The target is an EthD domain-containing protein from Pseudomonadota: MYFIVSYRRAPGMRFDSRYYVEQHIPLVEKTWKPFGLDYIDAFFPSREDSDVIVVAMCRFKDRAALDAALAAEETAIIMADIEKYTDGEPDRHVTEVFQLSR

Our starting binder is a nanobody, numbered sequentially like the target: QVQLQESGGGLVQPGGSLRLSCAASGSISSLYWMGWYRQPPGKQREWVATIFSDGKPSYADSVKGRFAISRDNAKNTVYLQMNDLKPEDTAVYYCNAMSDSGGSWGQGTQVTVSS

Computed backbone of the complex, before any changes:
């Protein structure tokens, strides 16, 4: 199961990528690890003129773990930290399967 | 998809109170949380309060002790009771919800605190 968070570039938007990688993502890992978070991968575009700033993919062991993490009051710790690296709005998605045809 | 309808904004004097409402409809069977964000003039949106599916609330430090979030499960409606309002609380207030269909936002309701 994946919880997917993305940020899109907007005029005048602040996004501190160093804080995001060095402080925010570790906070999310610490907060959600007890709820069955396996890992987080953050994907940054190779070009700076992209419409996307970052996509984070949070892998949970199963649906019950993801549901517990999203419903937990401890998740407010993560929400409160967002303003420290961005004034932008995250897009958030719950996904069961992300299939690539190959 | 979850639809959100806000109401209750308005003009109030400093020290006054307002109660905001947000009614959820649509695919609401797996709501994880509902809450409020606000966007003050000339600033970006900031988190205010969240109520989780078990009824537990959480608040930003700037509003603790003055604001109270609550939920009426029968109506799928979340309330934000705002007391001891200050000029700094002037903002557009947005309802926000997270469900298994993704995140949803309301259109916003204006709160103005002015003497």
């Amino acid at each position: 199961m994946y919880f997917i968070v993305s940020y899109r570039r907007a005029p005048g938007m602040r996004f501190d990528s160093r804080y995001y990688v060095e402080q925010h993502i570790p906070l999310v890992e610490k907060t959600w690890k007890p709820f069955g978070l396996d890992y987080i991968d953050a994907f940054f575009p190779s070009r700076e003129d992209s419409d996307v700033i970052v996509v984070a993919m949070c892998r949970f062991k199963d649906r019950a773990a993801l549901d517990a993490a999203l419903a937990a009051e401890e998740t407010a710790i993560i929400m409160a930290d967002i303003e420290k690296y961005t004034d932008g709005e995250p897009d958030r998605h719950v996904t069961e399967v992300f299939q690539l045809s190959r | 998809q979850v639809q959100l309808q806000e109401s209750g904004g308005g003009l109030v004097q400093p020290g006054g109170s307002l109660r905001l409402s947000c009614a959820a409809s649509g695919s609401i069977s797996s709501l994880y949380w509902m809450g409020w964000y606000r966007q003050p003039p000339g600033k970006q949106r900031e988190w205010v309060a969240t109520i989780f599916s078990d009824g537990k609330p959480s608040y930003a430090d700037s509003v603790k002790g003055r604001f109270a979030i609550s939920r009426d499960n029968a109506k799928n409606t979340v309330y934000l009771q705002m007391n001891d309002l200050k000029p700094e609380d002037t903002a557009v207030y947005y309802c926000n919800a997270m469900s298994d269909s993704g995140g949803s936002w309301g259109q916003g309701t204006q709160v103005t605190v002015s003497s």

Every structure and binding effect here is a computational prediction, not a measurement.

## Design 1: positions 30 and 100

The Ser30→Asn, Asp100→Glu variant should bind less tightly than its parent, the best design so far. The binder's Ser30, in CDR1, has no stable contact, while Asp100, in CDR3, forms a salt bridge with the target's Arg63. Glutamate keeps the charge but reaches farther. The variant cannot be placed reliably on the target, so the cause stays open.

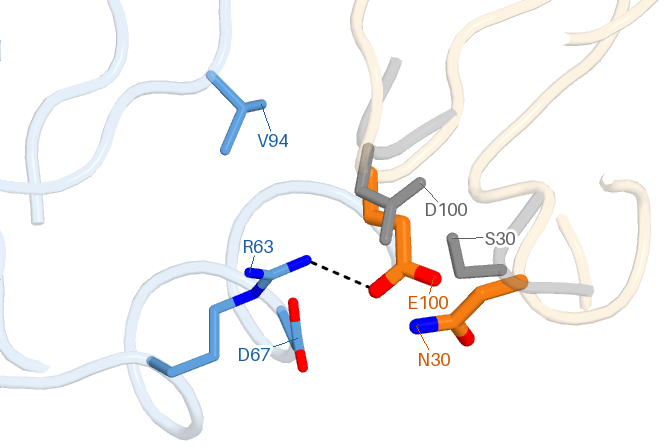
Asp100→Glu and Ser30→Asn, with old side chains gray, new ones orange, and the target's Arg63, Asp67 and Val94 blue. Dashes in these pictures mark polar contacts in a single prediction; the text counts only contacts that most of the models share.

## Design 2: positions 52 and 100

With Phe52→Leu and Asp100→Gly, predicted binding weakens. In CDR2, Phe52 lies against the target's Ala71, Ala72, Glu73 and Ala76. Leucine is smaller, and glycine cannot make the salt bridge to target Arg63. With no dependable model of the complex, we cannot separate these effects.

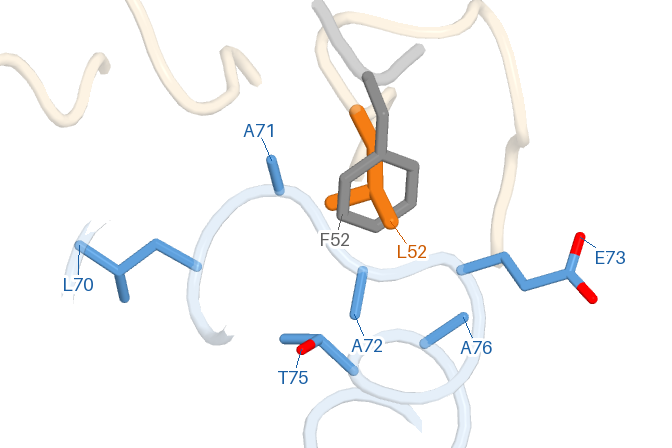
Phe52→Leu beside target Ala71, Ala72, Glu73 and Ala76.

## Design 3: positions 32 and 99

Pairing Tyr32→Phe with Ser99→Ala is predicted to disfavor binding. Tyr32, in CDR1, hydrogen-bonds to the target's Arg63 and Asp67 and rests on Asp67 and Leu70. Ser99, in CDR3, only grazes target Val94. Each mutation removes a hydroxyl, but the resulting pose is too uncertain to show which matters.

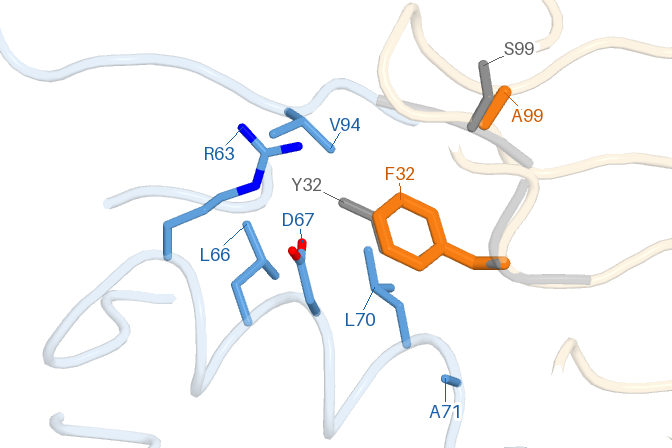
Tyr32→Phe and Ser99→Ala near target Arg63, Asp67, Leu70 and Val94.

## Design 4: positions 32 and 100

The Tyr32→Phe, Asp100→Tyr variant is one to drop, with weaker computed binding. It removes both the hydroxyl and the negative charge that face the target's Arg63. That could be costly, though no trustworthy pose confirms it.

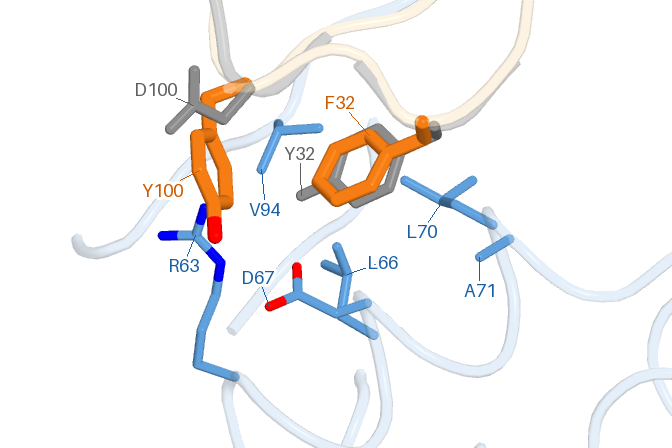
Tyr32→Phe and Asp100→Tyr, overlaid on the parent's pose near target Arg63 and Asp67.

## Design 5: position 32

In this model, Tyr32→Arg appears to leave the binder worse at binding. Its placement is unresolved, but we can infer that a flexible, positive side chain poorly replaces a ring lying on the target's Leu70, especially with target Arg63 nearby.

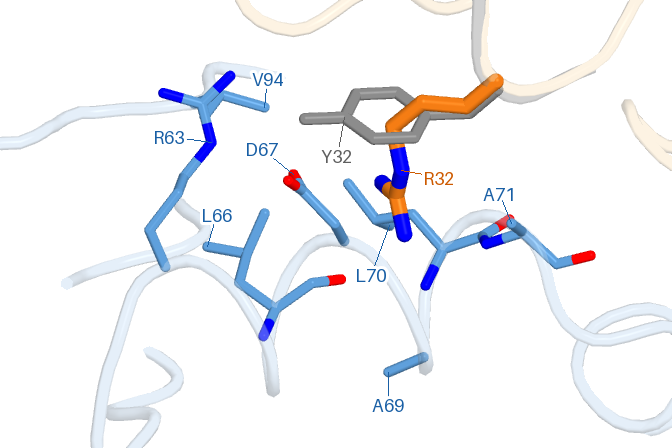
Tyr32→Arg, overlaid on the parent's pose near target Arg63, Asp67 and Leu70.

## Design 6: positions 32 and 52

Were the binder to take on Tyr32→Phe and Phe52→Asn, we would expect about the same binding. Phe32 loses the hydrogen bonds but still rests on the target's Asp67 and Leu70. Asn52 trades packing for a hydrogen bond to the backbone of target Ala71. So the tyrosine hydroxyl seems dispensable, at least in this pairing. The parent stays.

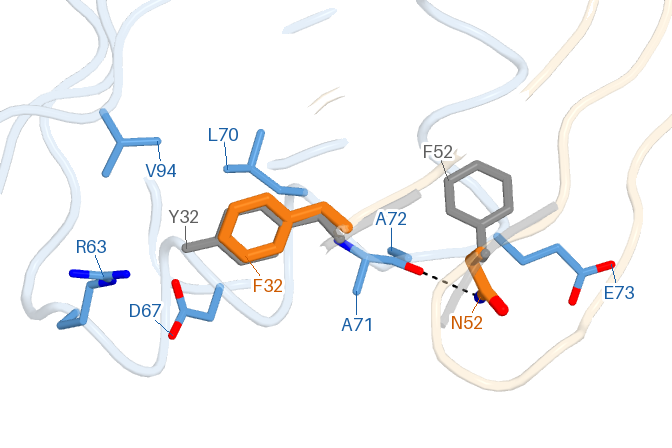
Tyr32→Phe and Phe52→Asn near target Asp67, Leu70 and Ala71.

## Design 7: position 32

The Tyr32→His variant should bind less tightly than the parent. Histidine keeps a ring, but a smaller, more polar one, which may cover the target's Leu70 less well. We have no reliable pose to check this against.

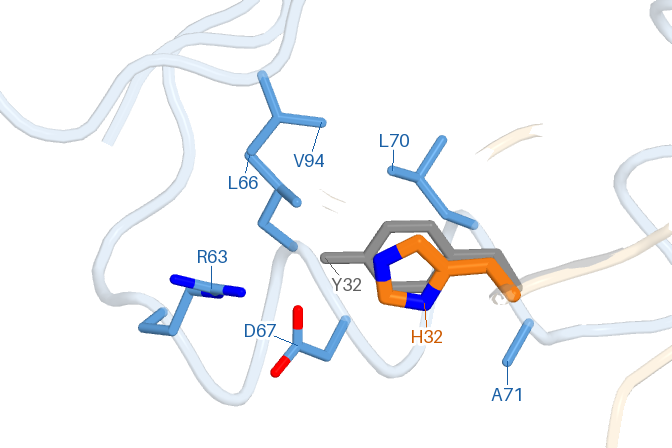
Tyr32→His, overlaid on the parent's pose near target Asp67 and Leu70.

## Design 8: positions 32 and 96

With Tyr32→Asp and Asn96→Tyr, modelled binding weakens. Aspartate replaces the ring with a negative charge near the target's Asp67, while tyrosine adds bulk in CDR3, where Asn96 just brushes target Arg92. Either might interfere, and the complex remains unresolved.

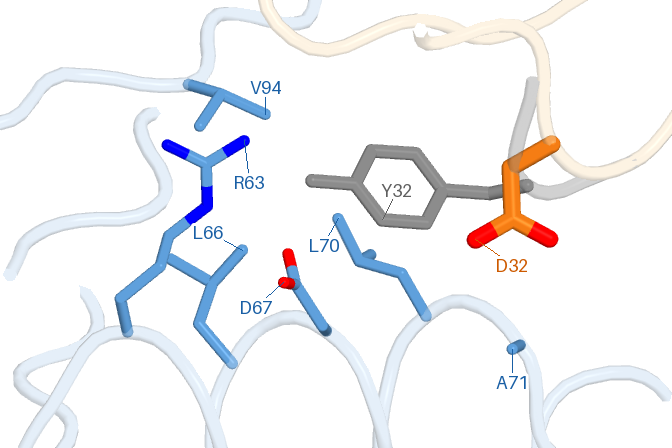
Tyr32→Asp, overlaid on the parent's pose near target Arg63, Asp67 and Leu70.

## Design 9: positions 100 and 103

Together, Asp100→Glu and Gly103→Ala in CDR3 are predicted to disfavor binding. The first lengthens the partner of the target's Arg63, and the second adds a methyl where glycine skims target Arg92. Again the pose is uncertain. Both designs containing Glu100 fall behind, but neither tests it alone.

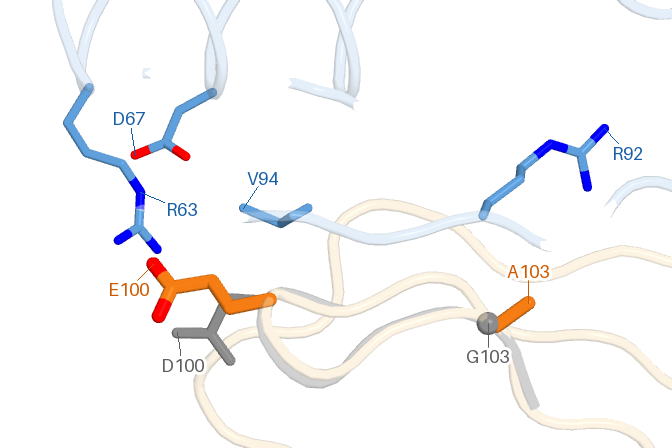
Asp100→Glu and Gly103→Ala, overlaid on the parent's pose near target Arg63 and Arg92.

## Design 10: positions 54 and 101

The Asp54→Lys, Ser101→Gly variant is a keeper, predicted to bind far better. Neither original residue has a lasting contact, nor does Gly101 in CDR3. Lys54, in CDR2, now leans on the target's Ala71 and makes a backbone-to-backbone hydrogen bond with it. Nearby, the binder's Phe52 reaches target Met79, and its Lys56 gains packing and a backbone hydrogen bond with target Glu73.

Reversing the charge may help CDR2 settle beside that glutamate, though Gly101 could contribute too. Both mutations enter the new parent.

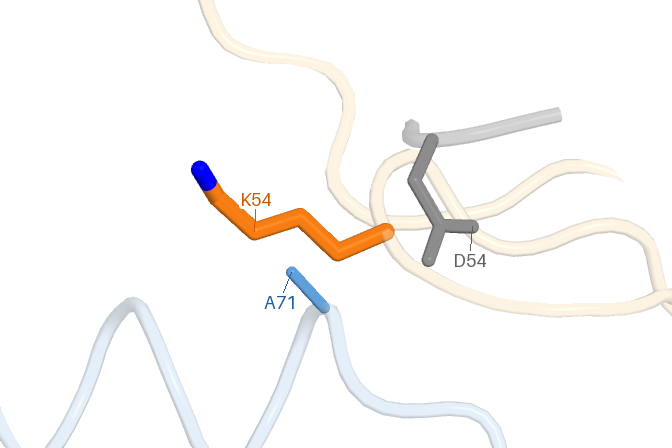
Asp54→Lys beside target Ala71.

## Design 11: position 58

In this model, Ser58→Val appears to leave the binder much better at binding. This CDR2 serine makes only glancing contact with the target's Glu73 and Ala76. Valine nestles against Ala76, Met79 and Ala80, a nonpolar helix face that plausibly suits its two methyl groups.

Elsewhere, the binder's Trp33 gains target Leu70, Tyr37 gains target Glu89, and Gln44 hydrogen-bonds to the backbone of target Asp87. The binder's Trp47 leaves target Ala80, and Phe52 leaves target Ala71 and Ala72. We carry Val58 forward.

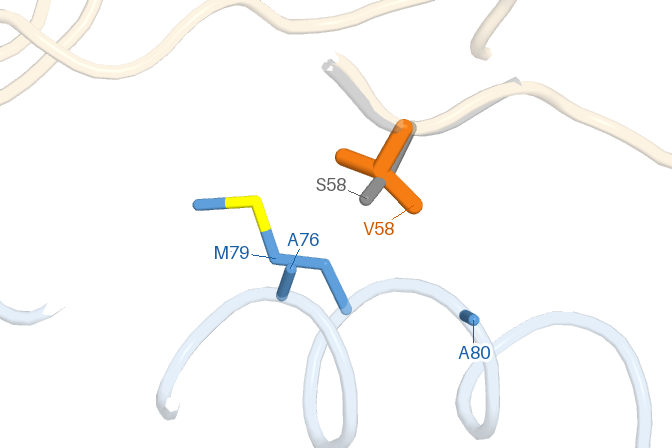
Ser58→Val against target Ala76, Met79 and Ala80, with the old binder overlaid on the new pose.

## Design 12: position 98

Were the binder to take on Met98→Leu, the expected result would be weaker binding. In the parent, this CDR3 methionine lies against the target's Arg92. Leucine keeps that contact and adds target Phe3 and Leu70, so the contacts do not explain the loss. Touching more residues need not mean fitting better.

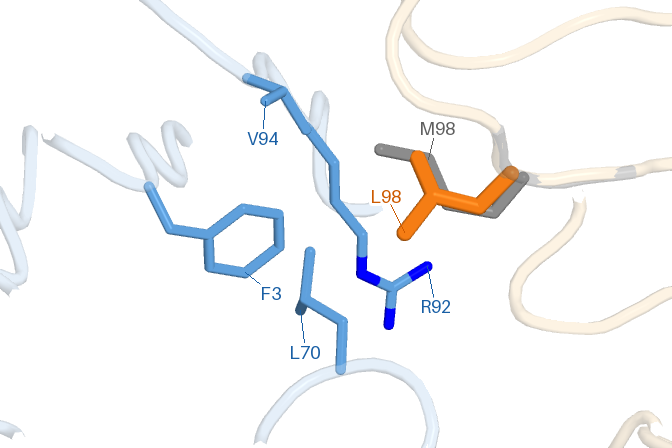
Met98→Leu among target Phe3, Leu70 and Arg92.

## Design 13: positions 32 and 98

The Tyr32→Glu, Met98→Ala variant should bind far less tightly than the parent. Tyr32 currently hydrogen-bonds to the target's Asp67 and covers Asp67, Leu70 and Ala71. Glutamate could repel that aspartate, while Ala98 offers little to target Arg92. Without a credible pose, both explanations remain inferences.

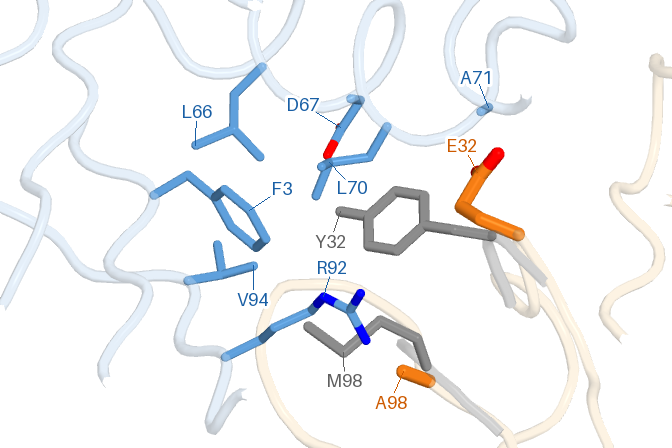
Tyr32→Glu and Met98→Ala, overlaid on the parent's pose near target Asp67, Leu70 and Arg92.

## Design 14: positions 33 and 54

With Trp33→Phe and Lys54→Gly, computed binding weakens. Trp33, in CDR1, spans the target's Leu70, Met79 and Arg92, and the smaller ring misses Leu70. Lys54 rests on target Glu73 in this parent, whereas glycine hardly reaches it. The binder also loses Lys56's backbone hydrogen bond to Glu73 and Tyr32's contact with target Ala71. Either mutation could be responsible.

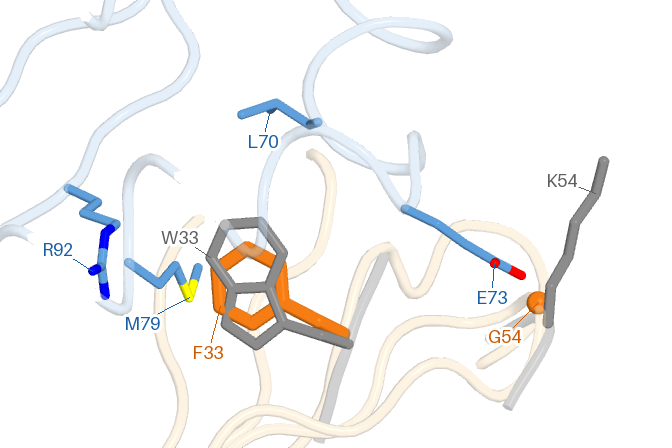
Trp33→Phe and Lys54→Gly near target Leu70, Glu73, Met79 and Arg92.

## Design 15: position 58

Val58→Ala is predicted to strongly disfavor binding. Alanine keeps the target's Ala76 but loses Met79 and Ala80, and the binder's Gln44 and Lys56 lose hydrogen bonds. New contacts, from binder Tyr37 to target Arg92 and binder Trp47 to target Ala80, apparently do not compensate. With both serine and alanine well behind valine, this position seems to need nonpolar bulk.

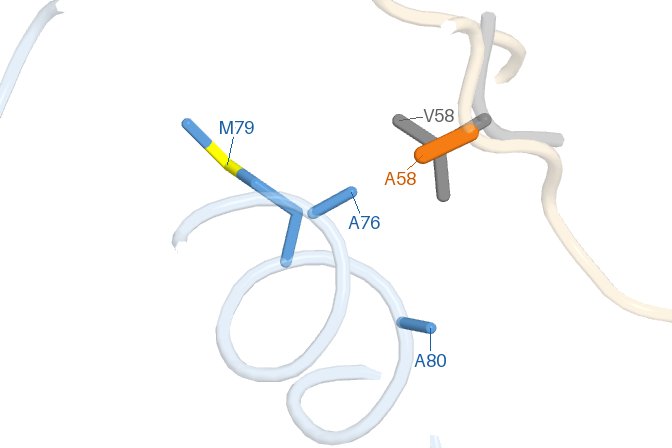
Val58→Ala facing target Ala76, Met79 and Ala80.

## Design 16: positions 32 and 54

The Tyr32→Ala, Lys54→Asn variant is a drop, with far weaker predicted binding. Ala32 retains only the target's Leu70, giving up Asp67 and Ala71, and Asn54 no longer holds target Glu73. The binder's Trp47 and Phe52 regain some packing, but its Tyr37 and Gln44 let go of the target's Glu89 and Asp87. The cost cannot be assigned to one mutation.

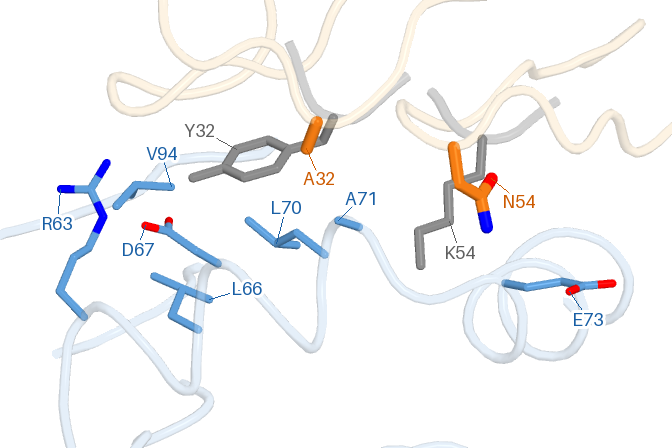
Tyr32→Ala and Lys54→Asn near target Asp67, Leu70, Ala71 and Glu73.

## Design 17: positions 32 and 102

In this model, Tyr32→Arg with Gly102→Asp appears to leave the binder much worse at binding. Gly102, in CDR3, lightly touches the target's Arg92. Both new charges have potential partners, target Asp67 and Arg92, yet no convincing pose emerges. Arg32 fared poorly alone, so it probably contributes.

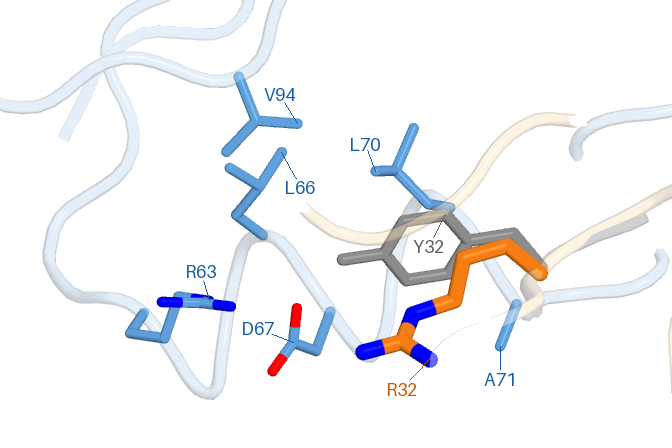
Tyr32→Arg near target Arg63, Asp67 and Leu70.

## Design 18: positions 50 and 99

Were the binder to take on Thr50→Ile and Ser99→Leu, we would expect a large loss of binding. In CDR2, Ile50 contacts the target's Met79 just as threonine does, while Leu99 loses serine's faint contact with target Val94. The binder's Gln44, Trp47 and Phe52 gain packing, but Trp33 loses target Leu70 and Arg92, and Tyr32 loses target Ala71. Perhaps the added bulk displaces CDR1.

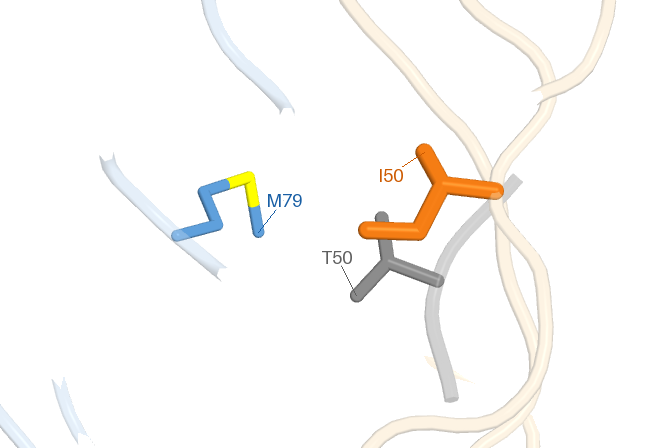
Thr50→Ile beside target Met79.

## Design 19: positions 52 and 103

The Phe52→Leu, Gly103→Gln variant should bind more tightly than the parent. Leu52 keeps phenylalanine's current contacts with the target's Thr75, Ala76 and Met79, and adds Glu73. Where glycine scarcely meets the target, Gln103 lies along Arg92 and hydrogen-bonds to it and to the backbone of Pro90, as an amide is well suited to do.

The gain comes despite losing binder Tyr32's contact with target Ala71, and Lys54's packing and Lys56's backbone hydrogen bond with target Glu73. We keep both mutations without knowing their separate shares.

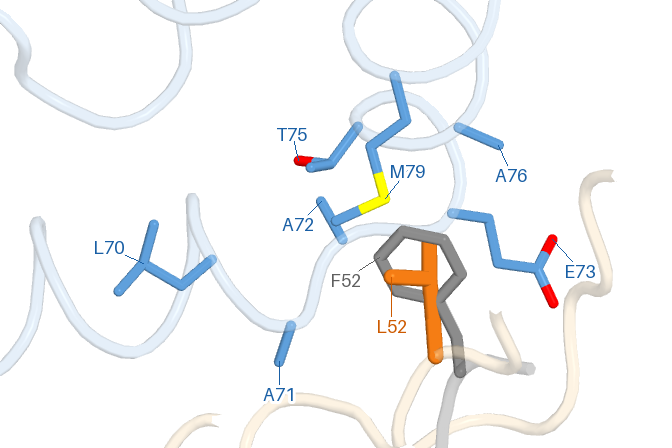
Phe52→Leu against target Glu73, Thr75, Ala76 and Met79.

## What this target wants

Design 19 is the best overall, with a confidently modelled interface and far better predicted binding than the start. It carries Phe52→Leu, Asp54→Lys, Ser58→Val, Ser101→Gly and Gly103→Gln.

Its sequence is: QVQLQESGGGLVQPGGSLRLSCAASGSISSLYWMGWYRQPPGKQREWVATILSKGKPVYADSVKGRFAISRDNAKNTVYLQMNDLKPEDTAVYYCNAMSDGGQSWGQGTQVTVSS

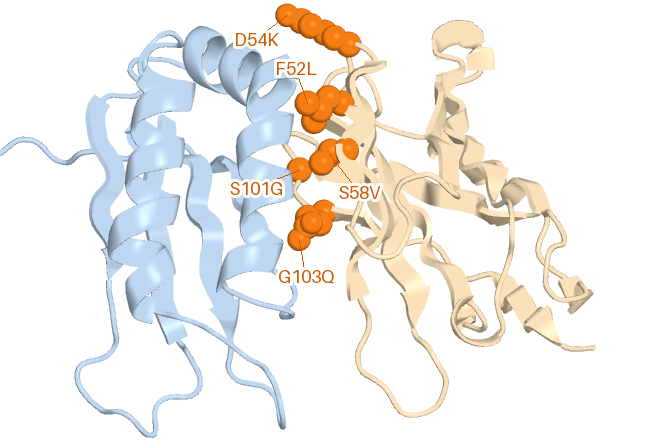
The final complex, with the target pale blue, the binder pale orange and the changed side chains as orange spheres.

The predictions favor nonpolar cover for the target's helix face at Ala76, Met79 and Ala80. Val58 is the clearest case, with Thr50 and Leu52 alongside. They also favor large aromatic rings at binder positions 32 and 33, with tyrosine on target Asp67 and Leu70, and tryptophan spanning target Leu70, Met79 and Arg92.

Around these, the favored binder matches the target's polar groups. Asp100 pairs with target Arg63, framework Arg45 with target Glu89, and Gln44 with target Asp87. Met98 and Gln103 meet target Arg92, and CDR2 carries lysines near target Glu73. The support for Leu52, Lys54, Gly101 and Gln103 comes only from paired mutations.

The predictions argue against shrinking position 58, putting charged or small residues at 32, using leucine at 98, and enlarging 50 and 99 together. They also favor leaving Asp100 in place, although it was only ever changed alongside another residue.